Target, a DUF4219 domain-containing protein from rosids: MASTNTSFSPPIFNGDNYQIWAVKMKAHLRGLSLWQWIYAAVSETVFTRIMTCETAKQAWDTLMEIYQGSERTRKMQVLNLKREFELLRMKETESIEDYSDRLLTVVNKIRLAGEELPDSRIVQKVLVSLPERFEAKISSLEDSRNISQISLSELMNALKAQE

Starting design, a minibinder of 94 residues: SPEPWRTFELPSIDHSSAAKGDTYVRLERDGPFLSVDMLIDNEVVFISGELTEEIRRRGRVEQVVTLDSGTRVEVDIDLDPDRPSVSYRKIDRN

A model of the two together, with the target as the first chain:
């Protein structure tokens, strides 16, 4: 089999990252018939999903429907987790420990989805999410300039001490 | 008749996000490009473009997008460096 380093090799779709593959596929098709390219570029598993299609356009549209829709659903799920993170505030009667558990559950889901969420953003979120009884502590941290250097664990320990 | 504007005040045009109810907004700048991700009615809206001199002078970006549901949404991005915001409202279907 010839090397895939040439500019004439079609991009291979293995079920991952349909959006990038589709962009590469569209650019490549100017030089080949759509069927020749689809046939060469998909795995056997992907091919079974389009093997009954009568036209190359039908096959292409079917691939887009199956895999582009799946990526849109994943993106929607990620954005809903990020929304939950932004809306997550400490309740008036909630302990710091319970708030931390709820927060880290959402943070962990976001990170497991492959999304970057640095501790510095989490610190900022906590500082604007606390009930009024923590205002004096927050003001003290802000006045001392500790806010820019405080780790998430240091912040949570300081808040637990204030309870 | 369009619905009222919903406004999300953001701390920075470089990267910031906010949520209110069922809506999420993220504003991010990547070099000369600005992008907005929104979750509206469980649909993803993505808007991006280059921050040209004209846009910087005007201080505002306006865009109409159509959701998969057919709902039309007007999006207004205020680039005020002190108080940036993203607003949207639903307008009548065509």
């Amino acid at each position: 089999m010839a090397s895939t380093n040439t500019s004439f090799s079609p991009p291979i779709f293995n079920g991952d990252n349909y959006q990038i593959w589709a962009v590469k596929m569209k650019a490549h098709l100017r030089g080949l018939s759509l069927w020749q390219w689809i046939y060469a570029a998909v795995s056997e598993t992907v091919f079974t999903r389009i093997m009954t299609c009568e036209t190359a356009k039908q096959a292409w549209d079917t691939l887009m429907e199956i895999y582009q829709g799946s990526e849109r659903t994943r993106k929607m799920q990620v954005l809903n987790l990020k929304r939950e993170f932004e809306l997550l505030r400490m309740k008036e009667t909630e302990s710091i420990e319970d708030y931390s558990d709820r927060l880290l559950t959402v943070v962990n889901k976001i990170r497991l989805a492959g999304e970057e969420l640095p501790d510095s953003r989490i610190v900022q979120k906590v500082l604007v999410s606390l009930p009024e009884r923590f205002e004096a502590k927050i003001s003290s941290l802000e006045d001392s300039r500790n806010i820019s250097q405080i780790s998430l664990s240091e912040l949570m320990n300081a808040l637990k001490a204030q309870e | 008749s369009p619905e009222p504007w919903r406004t999300f005040e953001l701390p920075s045009i470089d990267h910031s996000s906010a949520a209110k109810g069922d809506t999420y907004v993220r504003l991010e700048r990547d070099g000369p490009f600005l992008s907005v991700d929104m979750l509206i009615d469980n649909e993803v809206v993505f808007i991006s473009g280059e921050l040209t001199e004209e846009i910087r002078r005007r201080g505002r970006v306006e865009q109409v997008v159509t959701l998969d549901s057919g709902t039309r949404v007007e999006v207004d991005i205020d680039l005020d460096p002190d108080r940036p915001s993203v607003s949207y409202r639903k307008i009548d279907r065509n």

The site is a helical surface of the target made up of Arg72, Lys75, Met76, Leu79, Asn80, Lys82, Arg83, Glu86, Leu87 and Arg121. All structures and changes in binding here come from prediction, not experiment. Every mutation is in the binder, and each mutant is compared with the reference, the best design up to that point.

Arg26Glu reverses a charge on strand 3 of the starting design, which has no reliable docked model from which to read the arginine's contacts. The mutant is a far better predicted binder and becomes the reference. Glu26 forms a salt bridge with target Lys82, so the mutation probably turns a repulsion into an attraction.

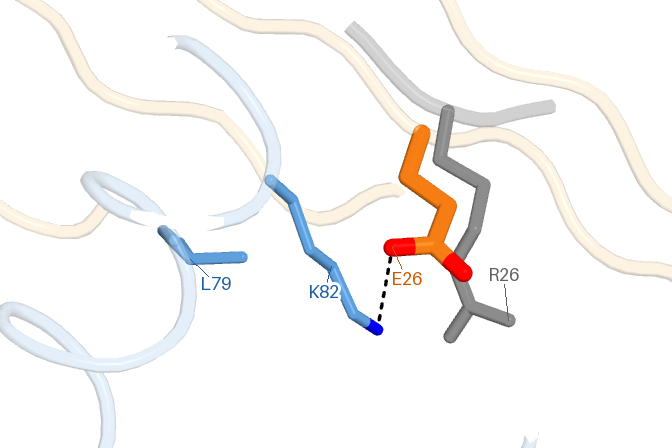
Arg26Glu beside target Leu79 and Lys82, with the old side chain in gray, the new one in orange and target residues in blue. Here and below, any dashes link polar atoms that lie close in one sampled model; the description keeps to bonds found in a majority of the models.

Lys20Arg exchanges one basic residue for another on strand 2, where the lysine only grazes target Leu87. Predicted binding is about the same, and the reference stays. The binder shifts on the target, but the arginine's contact with Leu87 is just as marginal.

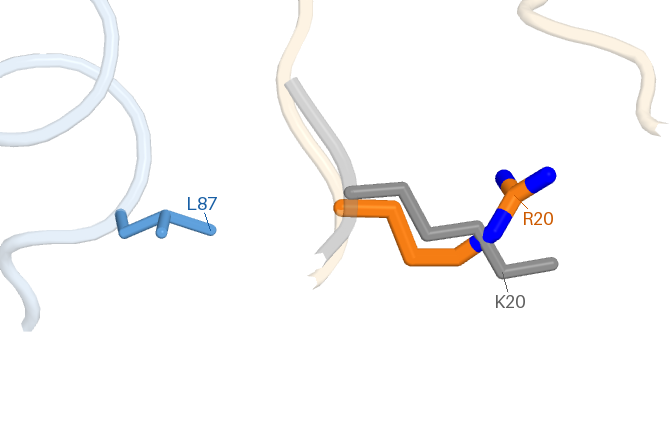
Lys20Arg, shown with target Leu87.

Lys20Leu puts a hydrophobic side chain in place of that same lysine at the fringe of target Leu87. This mutant is a comparable predicted binder and is not kept. Leucine also makes only glancing contact, which suggests that position 20 is too peripheral for its charge to matter much.

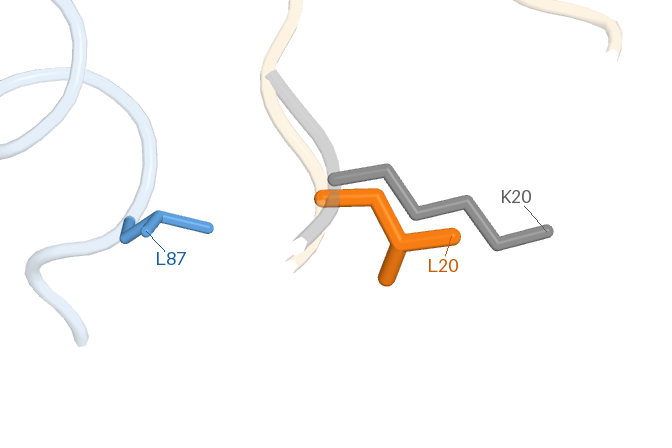
Lys20Leu, shown with target Leu87.

Ser17Glu, also on strand 2, replaces a serine that hydrogen-bonds to target Glu86. The result is a far poorer predicted binder. Glu17 reaches target Arg121 for a salt bridge, but it also brings a negative charge close to Glu86. The binder moves, and its Tyr24 loses contact with Glu86. Repulsion and displacement appear to outweigh the new ion pair.

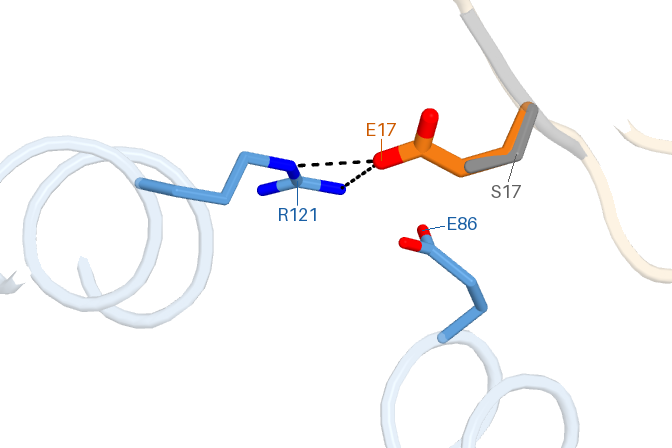
Ser17Glu with target Glu86 and Arg121, the old binder overlaid on the new pose.

Tyr24Thr shortens a strand 3 residue that lies against target Leu79, Lys82, Arg83 and Glu86. The mutant is a much poorer predicted binder. It can no longer be placed on the target with confidence, probably because threonine cannot cover the surface that the aromatic ring spans.

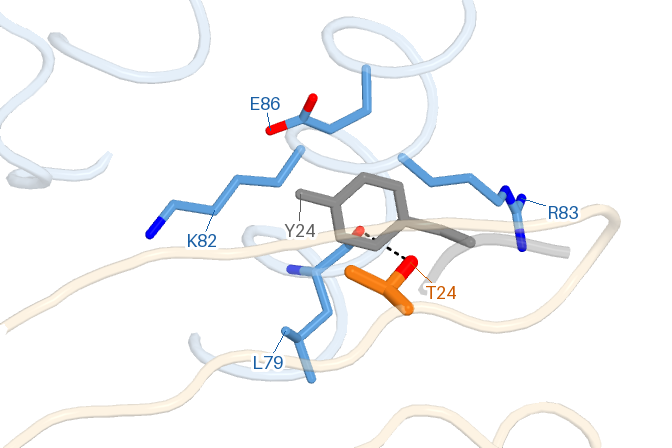
Tyr24Thr among target Leu79, Lys82, Arg83 and Glu86.

Ser17Asp swaps the serine bonded to target Glu86 for a short acidic side chain. This gives a poorer predicted binder. Asp17 sits near the like charge of Glu86, the pose changes, and binder Tyr24 again loses its contact with that residue. With both acids faring badly, repulsion from Glu86 is the likely common cause.

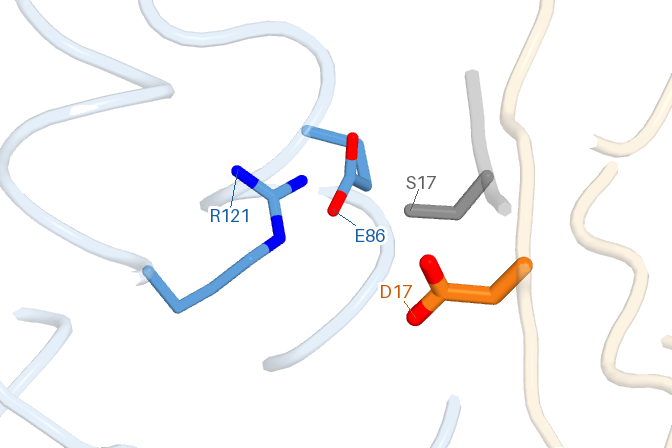
Ser17Asp, shown with target Glu86 and Arg121.

Asp37Lys reverses a charge on strand 4, where the aspartate rests against target Lys75 and Leu79 and forms a salt bridge with the lysine. Predicted binding is essentially unchanged, so the reference keeps Asp37. In a shifted pose, Lys37 retains only the Leu79 contact. The contacts do not explain why losing the salt bridge costs so little.

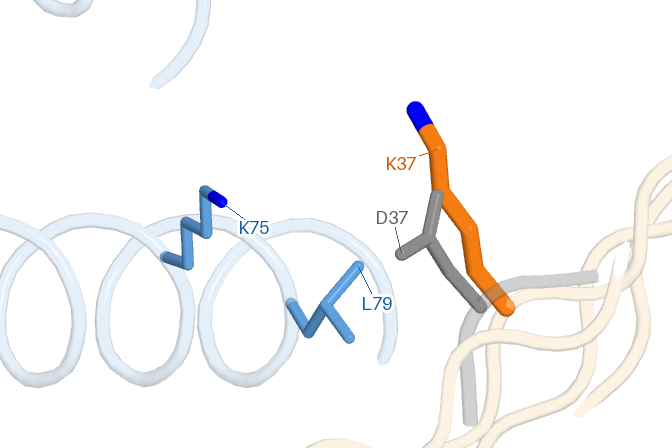
Asp37Lys beside target Lys75 and Leu79.

Leu39Phe enlarges a strand 4 leucine that is nestled against target Leu79 and Asn80. The mutant is a far poorer predicted binder, with no dependable model of the complex. Hydrophobicity alone seems insufficient here, and the rigid ring may not fit the space that leucine occupies.

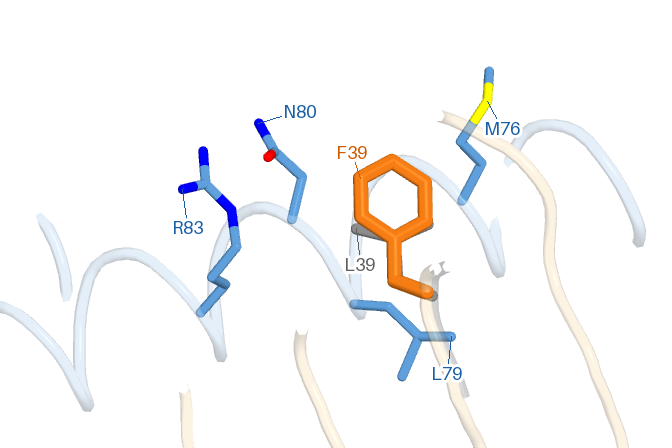
Leu39Phe with target Met76, Leu79, Asn80 and Arg83.

Ile47Leu changes the branching of a strand 5 residue that has no consistent contact with the target. It is neither a better nor a poorer predicted binder, and the reference stands. Leu47 just brushes target Phe8, apparently too lightly to count.

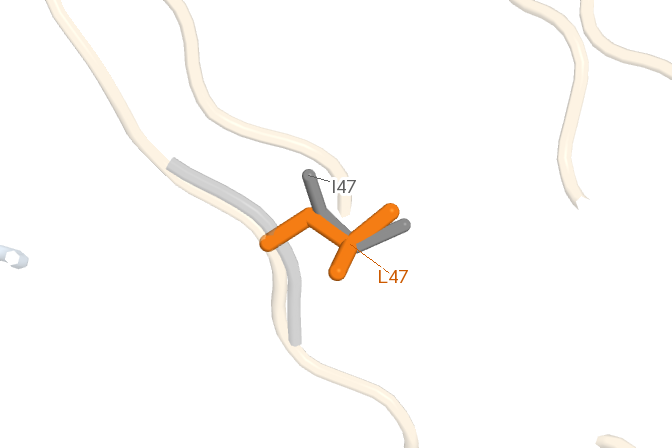
Ile47Leu, with the old binder overlaid on the new pose.

Gly21Ile adds a branched side chain to a loop residue whose backbone hydrogen-bonds to target Arg83. A much poorer predicted binder results, and its position on the target is uncertain. Glycine allows backbone angles that isoleucine disfavors, so the mutation may distort the loop, or it may simply crowd the interface.

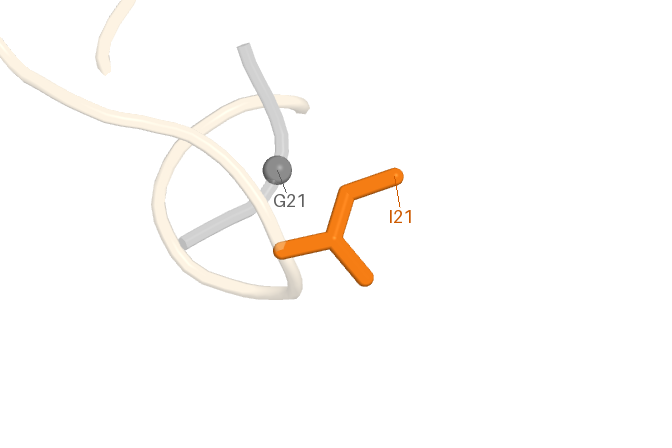
Gly21Ile, with the old binder superimposed on the new pose.

Leu39Arg puts a long, charged side chain where leucine meets target Leu79 and Asn80. This mutant is a far poorer predicted binder and has no reliable pose. A positive charge plausibly suits this partly hydrophobic patch badly, especially near target Arg83. Taken with phenylalanine, the result suggests that size matters too.

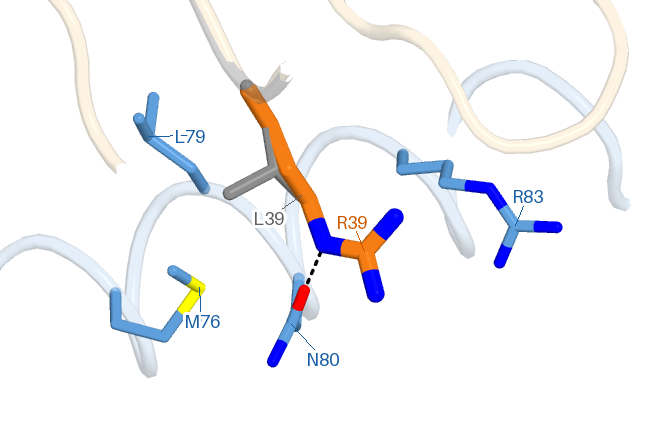
Leu39Arg with target Met76, Leu79, Asn80 and Arg83, the old binder overlaid on the new pose.

Tyr24Gly removes the whole side chain that covers target Leu79, Lys82, Arg83 and Glu86. The design becomes a far poorer predicted binder. As with threonine, no convincing complex emerges, consistent with the ring serving as an anchor.

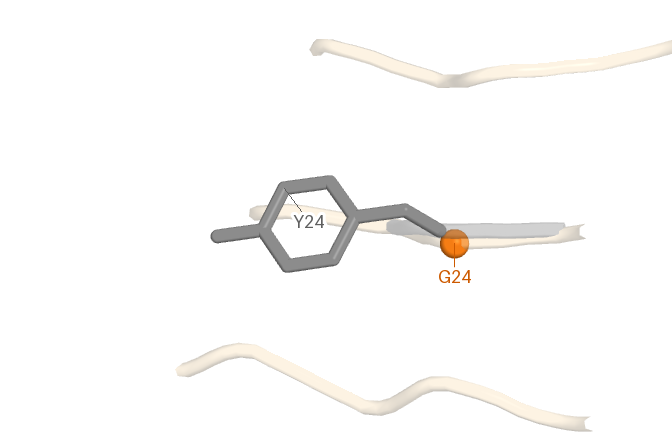
Tyr24Gly, with the old binder superimposed on the new pose.

Asp37Trp sets a large aromatic residue in place of the aspartate that pairs with target Lys75 and touches Leu79. The mutant is a much poorer predicted binder. Tryptophan contacts both residues without the salt bridge, and the binder shifts so that its Val44 comes away from Lys75. Since lysine gives up the same bridge at little cost, bulk is the likelier problem.

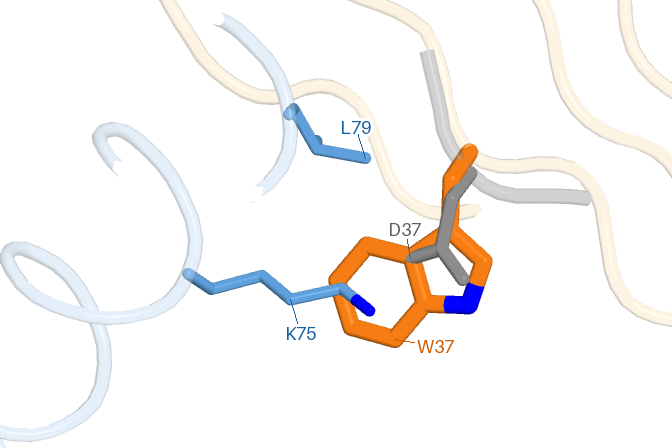
Asp37Trp beside target Lys75 and Leu79.

Phe46Glu places an acid on strand 5, where the phenylalanine makes no lasting contact with the target. The mutant is a better predicted binder and takes over as the reference, carrying Arg26Glu with it. Glu46 forms a salt bridge with target Lys75, and in the adjusted pose the backbone of binder Val44 hydrogen-bonds to target Arg72. The gain probably comes from giving an idle position a charge that complements this basic end of the site.

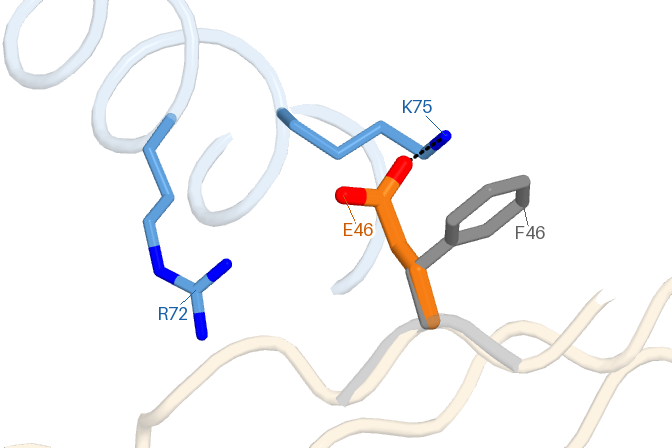
Phe46Glu, shown with target Arg72 and Lys75.

Tyr24Val substitutes a small hydrophobic residue for the ring lying across target Leu79, Lys82, Arg83 and Glu86. It is a poorer predicted binder than the new reference. Valine keeps only the Leu79 and Arg83 contacts, and the binder resettles. Its Ser17 now presses on target Glu86 and its Glu26 on target Lys82, but Glu26 also approaches the like charge of target Glu115. The hydrogen bond from binder Asn42 to target Asn80 is lost, as is the bridge from binder Glu46 to target Lys75. Tyrosine thus seems to hold distant contacts in register.

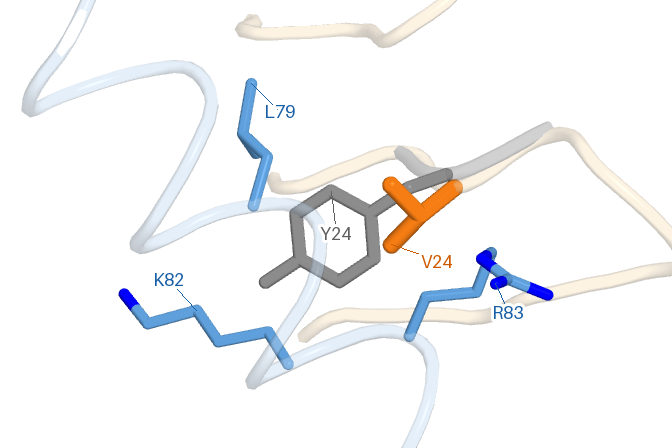
Tyr24Val with target Leu79, Lys82 and Arg83, the old binder overlaid on the new pose.

Tyr24Trp offers a larger ring to the same target residues, Leu79, Lys82, Arg83 and Glu86. The outcome is a far poorer predicted binder. Tryptophan keeps the first three contacts but misses Glu86, which also loses its hydrogen bond from binder Ser17. Smaller and larger replacements both fall short, so tyrosine's particular shape probably matters.

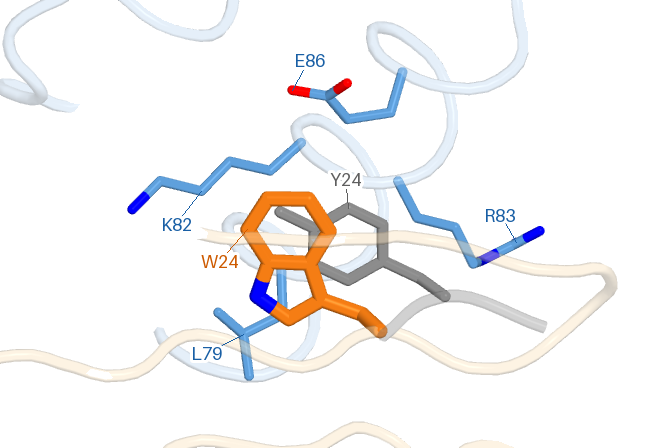
Tyr24Trp among target Leu79, Lys82, Arg83 and Glu86.

The best design overall combines Arg26Glu and Phe46Glu. It is a far better predicted binder than the start, and its interface is modelled with confidence.

Final sequence: SPEPWRTFELPSIDHSSAAKGDTYVELERDGPFLSVDMLIDNEVVEISGELTEEIRRRGRVEQVVTLDSGTRVEVDIDLDPDRPSVSYRKIDRN

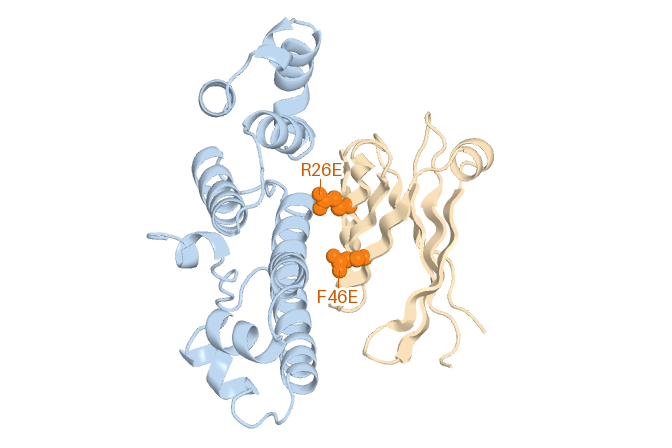
The whole final complex, with the target in pale blue, the binder in pale orange and the side chains changed by Arg26Glu and Phe46Glu as orange spheres.

The predictions favor a binder that fits closely around target Leu79 and meets the nearby lysines with acids, Glu26 for target Lys82 and Glu46 for target Lys75. In the middle they favor tyrosine at binder position 24 and leucine at 39, with Val44 also lying against target Arg72, Lys75, Met76 and Leu79. At the edges, small residues do well: binder Ser17 bonds to target Glu86, and the Gly21 backbone to target Arg83. Binder Ala19 and Asn42 add further contacts, though neither they nor Val44 are varied here.

Binder positions 20 and 47 tolerate the mutations tried, and 37 accepts aspartate or lysine. The predictions argue against an acid at 17, a bulky residue at 21, tryptophan at 37, a larger side chain at 39, and either shrinking or enlarging Tyr24.